# A nanobody against LexA: review of the interface

The surface that this nanobody covers on the LexA repressor from Acidobacteriota is built from beta strands and their adjoining loops. It mixes aliphatic and aromatic side chains with charged groups and exposed backbone.

Target sequence: MRLNERQQSIYNKLKEILEKGAPIPTVAELGQMFGITQQAMSKNLKALEKAELIVRDPNKRRSIELVEPPPQAVRIPLLGRIAAGQPLEPVESQRYVEVPANQVPRGQVYALEVQGQSMIEDGILNGDIVIIRRQTMAFNGQTVVAVVNDEATLKRYYHEGDRIRLQPANATLSPIYASPEDAFEIRGVVYALYRRFEEANPSGHATEAEQEATD

Starting nanobody: EVQLVESGGGVVQPGGSLRLSCAASGFTVSDNNMYWYRQAAGIERELIASIMFWGAIKYVDSVKGRFTISRDNSENTMYLQMNSLRAEDTGLYYCAKIEESPDLREWLRSTRLYWGQGTLVTVSS

Structure prediction before any mutation:
């Protein structure tokens, strides 16, 4: 749809206002911003509606919204489960997590299902899906997927000079330390958490999550 | 493209010194765990020294006090200073890093090493 120069300027201003989270302007306020009457602005807004660039409720003040295109989704491979004290063994399953493309970092990403409670104080619960950016190093304070002497762990990473401290977010659990004598590898940094809340569980079972805790 | 090129090997008398270099391209040496291995004739490659990305260093007992691993981030190069060389130090010396795979499943499962071509060290009278 073609917009004239004024209509394009109005659309661009609306984008600026609404994307900043500023208060939604009235038709009169927009007219004042552009030095035109409320009636002339209303005509321009109708053209934007016809072009399917905005929607508004004619019965409600301050109801202008941008028409957003549908978000594109990407599929992130769900490669397996991370459980304390076990090797990180990816499975051949074809499971995936769909997330909006604008919420995926650059680079290779993968997902793991969390088993255990070592990160509950950071809000990562048993059964959660963590989205992980493939990396071999990390900065202090990041939550990492690490392997220490062939055992996988999900912990907060801290470099302490001659050792690494892998800190649980659970006050009842002790840190894991890695020194130069240990086989220590970072398998990625947690970027995001994905959790769905369902209204009912058709099986009727609560998740049996707490038989194993990282000590 | 990842490449590791070892140099600095040669013939030296017992008690002598050599400095080996491992020039890296396609990745940053200081961001990776880096390793020195050696291989004597008829024997499997053995780990002799490592430097972790955070700077921690490990040596096997047979080279402690004689060999020093280091790196120069401005040259993207790892070094092995070998002092007080002995006949049993004779062999082909390799630098290595964890192999990167575009396949995530293989990478998560594997700890395979990517190797350089090696540089020959001969300790003889």

All structures and changes in binding here come from computation, not measurement. Numbering runs sequentially along each chain and follows no antibody scheme. Each trial mutates the running best, initially the starting nanobody.

## CDR3 and the surface around target Arg134 and Arg187

Trial 1 makes Trp107Gln, which likely loses on binding against the running best. In CDR3, the binder's third binding loop, the tryptophan rests against target Arg134 and Arg187. The glutamine variant cannot be placed reliably, but a plausible cost is the loss of a broad ring for the arginines to lie against.

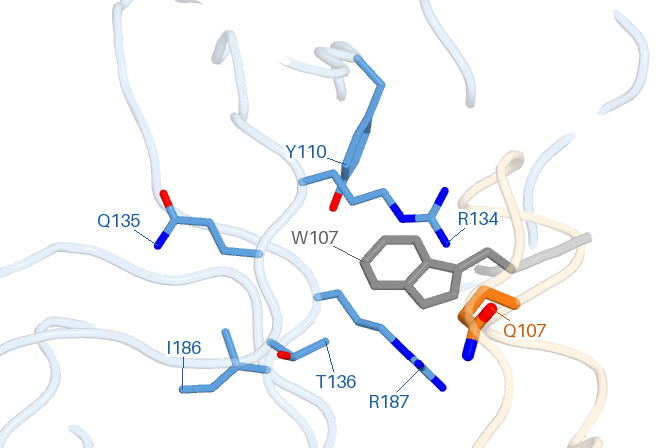
Trp107Gln laid onto the earlier design's pose, with the old side chain gray, the new one orange, and target Tyr110, Arg134 and Arg187 among the blue residues. The close-ups each come from a single predicted structure, whose polar contacts are dashed; a bond that most other predictions lack is treated as absent in the text.

Trial 2 introduces Arg109Val, and the binder is predicted to bind as before. Arginine lies against target Pro90, hydrogen bonds to its backbone and forms a salt bridge with target Glu92, whereas valine only grazes target Leu88. Neighboring binder residues also lose contacts, while binder Lys58 gains a salt bridge to target Glu181, which may compensate. Arg109 stays.

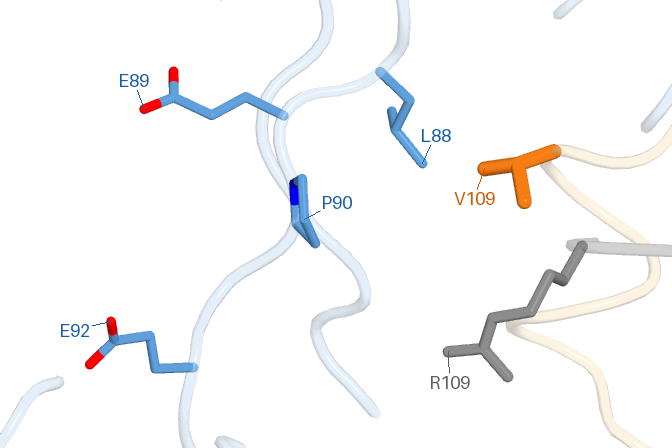
Arg109Val beside target Leu88, Glu89, Pro90 and Glu92.

The Ser110Gly variant of trial 3, set against the running best, is modelled as an equivalent binder and is not kept. Both residues only brush target Arg187, so the hydroxyl seems to add little.

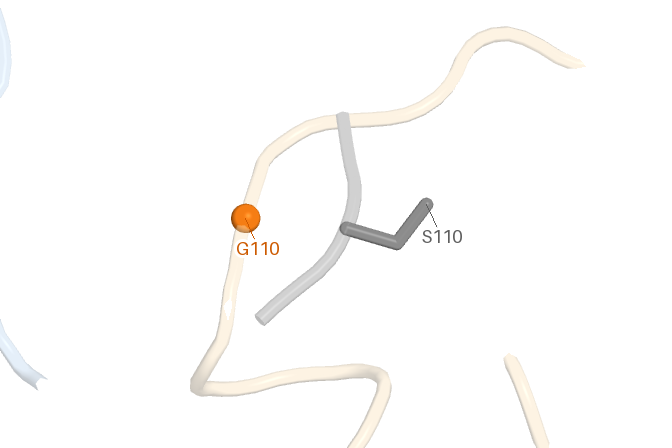
Ser110Gly, with no target residue near enough to draw.

In trial 4, Trp107Asp within CDR3 is predicted to disfavor binding. An acid might seem a natural partner for target Arg134 and Arg187, yet no dependable complex emerges. Taken with the glutamine result, this suggests that the tryptophan's large, flat surface matters more than polar pairing.

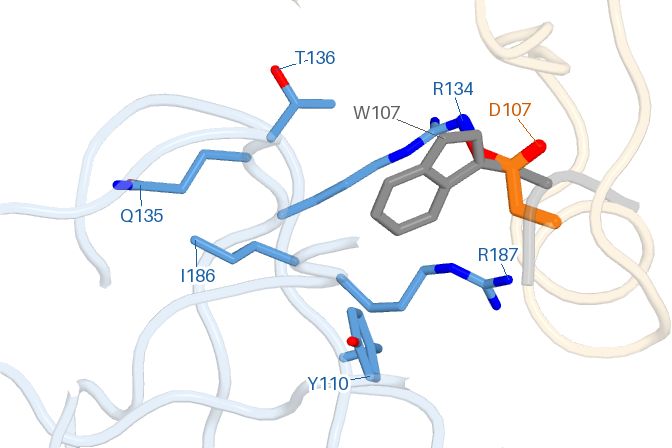
Trp107Asp near target Tyr110, Arg134 and Arg187.

Trial 5 pairs Ser101Gly with Leu108Thr, and the computed effect on binding is negative. Binder Ser101 hydrogen bonds through its backbone to target Arg134, and binder Leu108 nestles among target Leu79, Pro90, Tyr110 and Arg187. The variant's placement is uncertain. Glycine may loosen the loop and threonine may underfill the hydrophobic site, but their effects cannot be separated.

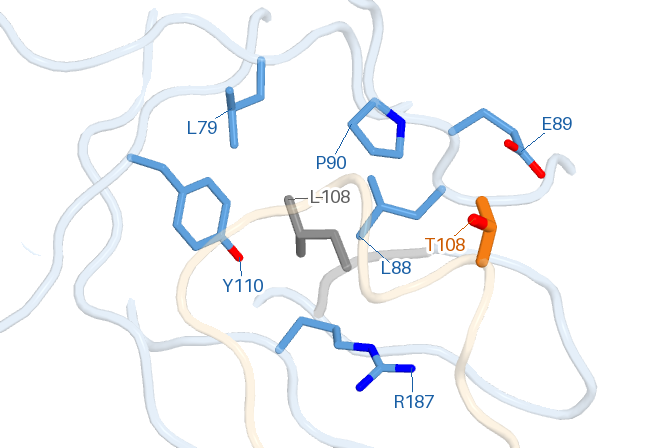
Leu108Thr laid onto the earlier design's pose, among target Leu79, Leu88, Pro90, Tyr110 and Arg187.

Against the running best, Leu104Lys in trial 6 likely loses on binding. The leucine sits against target Gln108, Tyr110 and Arg134. The lysine variant has no trustworthy pose, though a positive charge beside that arginine is plausibly unwelcome.

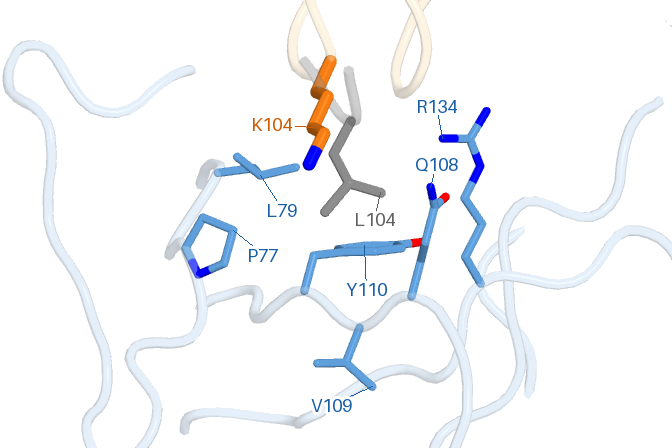
Leu104Lys near target Leu79, Gln108, Tyr110 and Arg134.

## The patches around target Phe184 and Pro90

Trial 7 introduces Asn33His, and the binder is now expected to bind less readily. This CDR1 asparagine makes only glancing contact with target Phe184 and Glu185. The histidine variant cannot be positioned with confidence, so crowding by the larger ring is only an inference.

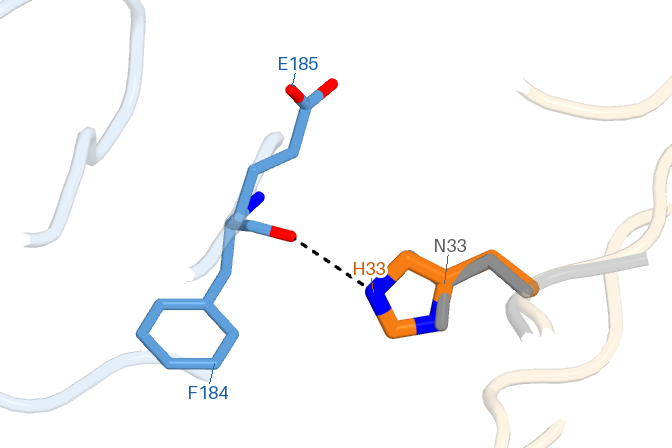
Asn33His beside target Phe184 and Glu185.

The Arg105Glu variant of trial 8 is predicted to be as strong a binder as the running best. This CDR3 arginine leans on target Leu79 and Pro90 and hydrogen bonds to the backbone of target Val91 and Ser93, while glutamate scarcely reaches Leu79. Binder Leu108 trades its contact with target Pro90 for a backbone hydrogen bond to target Arg187, and binder Arg109 trades its salt bridge for a bond to the backbone of target Leu79. Positive charge at position 105 appears dispensable, though the mutation is not kept.

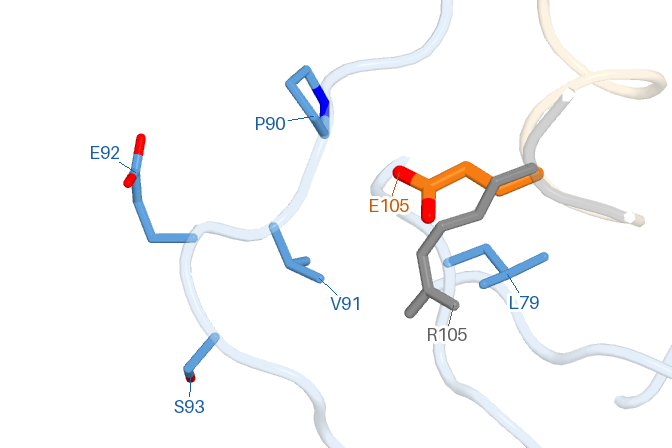
Arg105Glu beside target Leu79 and Pro90 through Ser93.

In trial 9, Ser101Ala within CDR3 is computed to work against binding and leaves no reliable pose. Serine's bond to target Arg134 uses backbone atoms that alanine also has, so the contacts do not explain the loss. The hydroxyl may help shape the loop.

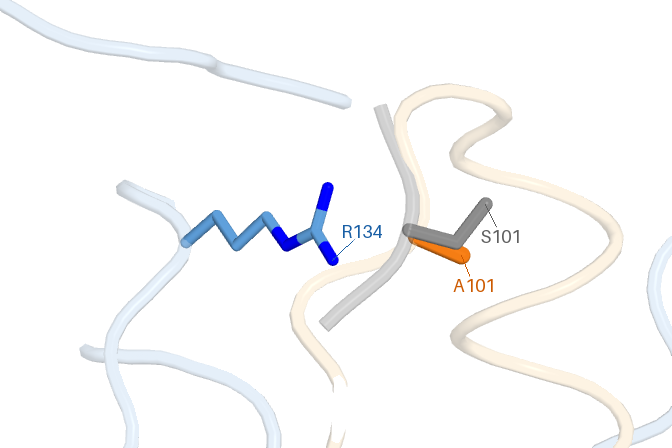
Ser101Ala beside target Arg134.

Trial 10 combines Trp54His and Leu108Gln, with a negative predicted effect on binding. Binder Trp54, in CDR2, covers target His159, Ile164 and Phe184, while binder Leu108 occupies the patch around target Leu79 and Tyr110. Both replacements are more polar, and the variant finds no convincing arrangement. Either or both could be responsible.

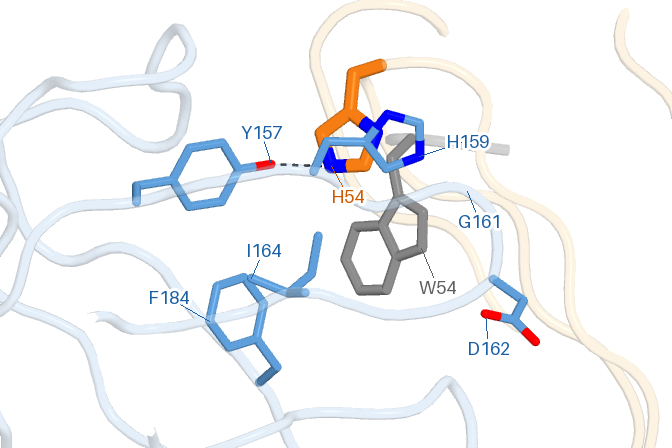
Trp54His near target Tyr157, His159, Ile164 and Phe184.

Against the running best, Glu100Gln with Arg105Glu in trial 11 likely ties on binding. Binder residue 100 skims target Arg134 in both forms, and as glutamine also skims target Thr136. Binder Glu105 retains only the arginine's contact with target Leu79. The neighboring contacts shift as in trial 8, and binder Lys58 pairs with target Glu181. Gains and losses seem to balance, and neither mutation is carried forward.

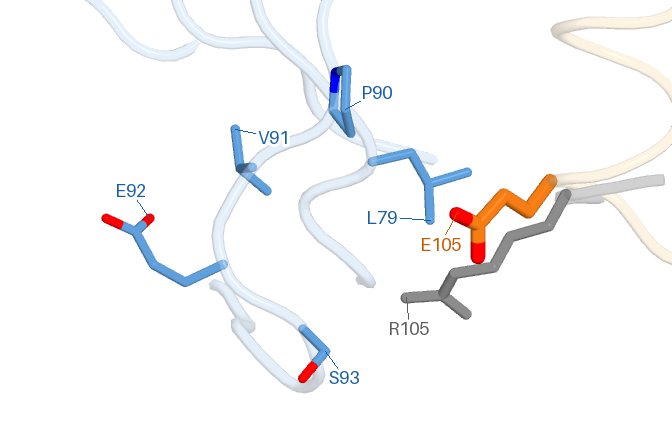
Arg105Glu in the double variant, with target Leu79 and Pro90 through Ser93.

Trial 12 introduces Trp54Pro, and the binder is predicted to engage the target less readily. No firm pose is available. Proline probably cannot span target His159, Ile164 and Phe184 as the indole ring does, and it may also distort CDR2.

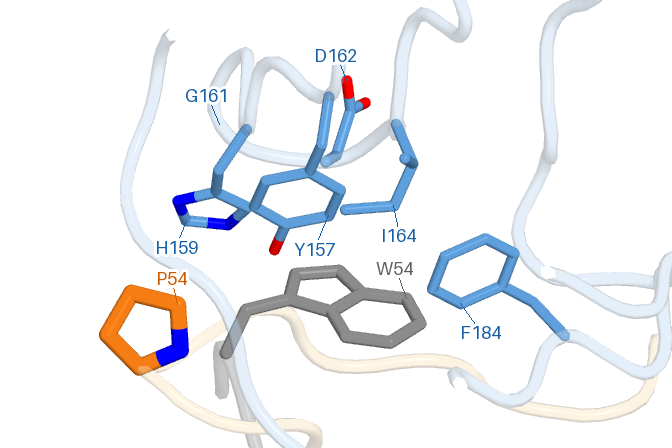
Trp54Pro near target Tyr157, His159, Ile164 and Phe184.

The Arg105Leu variant of trial 13 is modelled as a stronger binder and becomes the running best. Leucine gives up the arginine's hydrogen bonds and its contact with target Leu79, but stays against target Pro90. Since glutamate only ties here, a nonpolar partner for the proline ring may be what helps.

Distant contacts also change and may contribute. Binder Tyr35 and Ser50 gain hydrogen bonds to the backbone of target Asp182 and Pro180 respectively, and the binder's framework Leu47 meets target Glu181. Binder Asp31, Phe53 and Ala56 lose their respective contacts with target Met137, Phe184 and Pro180.

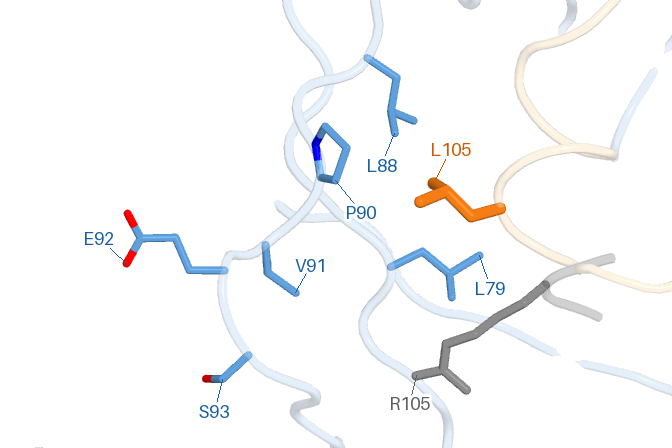
Arg105Leu beside target Leu79, Leu88 and Pro90 through Ser93.

## CDR1, CDR2 and the target segment from Pro180 to Glu185

In trial 14, Asn33Ser within CDR1 is predicted to favor binding, and it is carried forward. In the Leu105 design, the asparagine hydrogen bonds to the backbone of target Phe184, which serine hardly reaches. Binder Phe53 regains its contact with that phenylalanine, although binder Trp54 loses a hydrogen bond to target His159. The smaller residue may leave room for the two phenyl rings to meet, consistent with the setback from bulkier histidine.

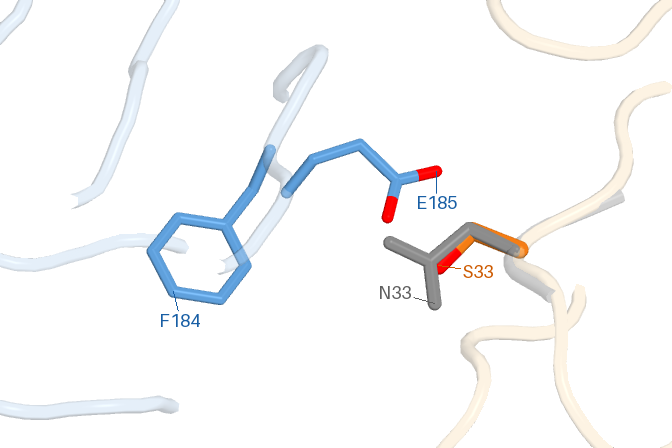
Asn33Ser beside target Phe184 and Glu185.

Trial 15 joins Asp31Ile and Lys58Tyr, and the computed effect on binding is positive, so both enter the running best. Binder residue 31 has no lasting target contact before or after. In CDR2, tyrosine keeps the lysine's contact with target Pro180 and replaces the salt bridge to target Glu181 with close packing. Binder Ala56 also returns to that proline. Aromatic rings often pair well with proline, but neither mutation is tested alone, so the credit belongs to the pair.

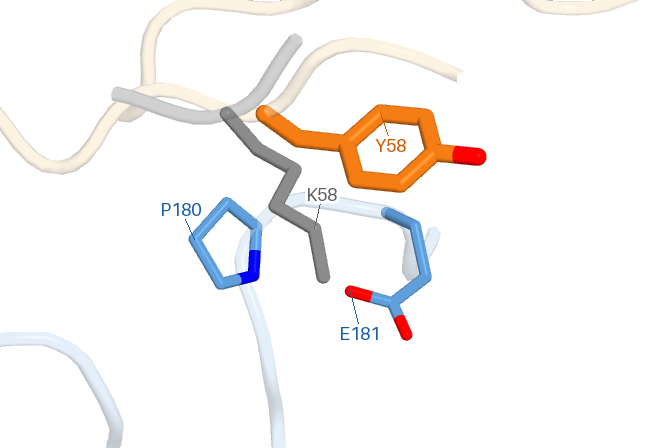
Lys58Tyr beside target Pro180 and Glu181.

Against the running best, the reversal Ser33Asn in trial 16 likely ties on binding. Asparagine restores the hydrogen bond to the backbone of target Phe184, while binder Phe53 leaves target Phe184 and Ile186, and binder Ala56 leaves target Pro180. Serine stays, but its earlier advantage may depend on the surrounding sequence.

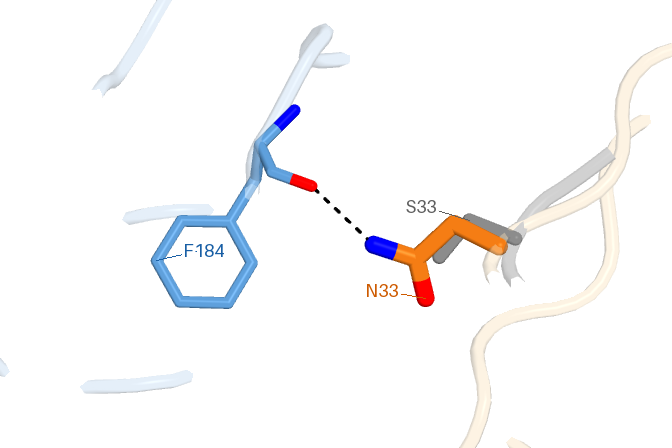
Ser33Asn beside target Phe184.

Trial 17 introduces Ile57Leu, and the binder is expected to bind as before. Either CDR2 side chain only grazes target Pro180. Binder Phe53 loses contact with target Ile186 at no evident cost, and Ile57 is retained.

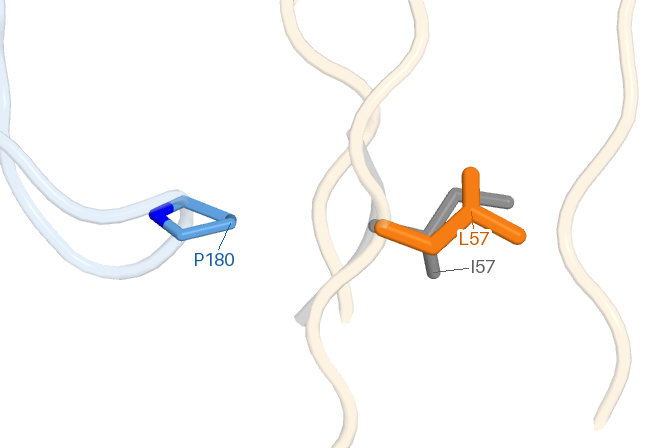
Ile57Leu beside target Pro180.

## The whole interface

The best design overall comes from trial 15 and carries Asp31Ile, Asn33Ser, Lys58Tyr and Arg105Leu. It is predicted to bind far better than the start, and its interface is modelled with confidence.

Final nanobody: EVQLVESGGGVVQPGGSLRLSCAASGFTVSINSMYWYRQAAGIERELIASIMFWGAIYYVDSVKGRFTISRDNSENTMYLQMNSLRAEDTGLYYCAKIEESPDLLEWLRSTRLYWGQGTLVTVSS

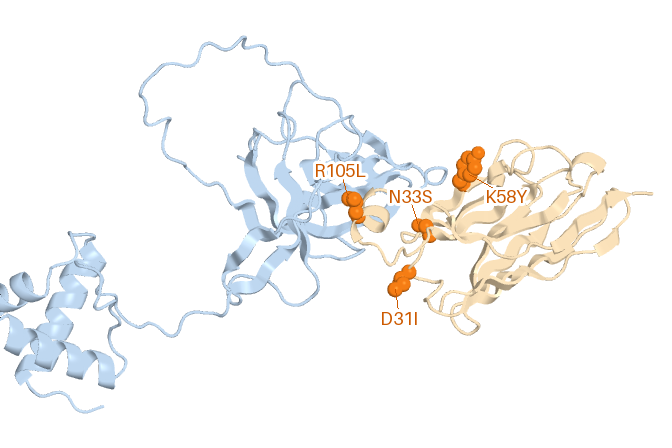
The whole final complex, with the target pale blue, the binder pale orange and the side chains that differ from the start as orange spheres.

The predictions favor large aromatic and hydrophobic side chains in CDR2 and CDR3. In the final model, binder Trp54 covers target His159, Arg163, Ile164 and Phe184, and binder Trp107 lies against target Tyr110, Arg134 and Arg187. Binder Leu104, Leu105 and Leu108 together cover the patch around target Leu79, Leu88 and Pro90, while binder Tyr58 rests on target Pro180 and Glu181. Support for Leu108 and Tyr58 comes only from contacts and paired mutations. Binder Phe53, against target Met137, Phe184 and Ile186, and binder Thr111, hydrogen bonded to target Asp150, also look important but are untested.

The models also favor serine at binder position 101 and a small residue, serine or asparagine, at 33. They disfavor histidine at 33, proline at 54, lysine at 104 and smaller polar residues at 107, even an acid facing the arginines. Binder positions 57, 100, 109 and 110 tolerate the mutations tried, without gain. Overall, predicted binding to this surface seems to depend more on well-fitted nonpolar contact than on matching charges.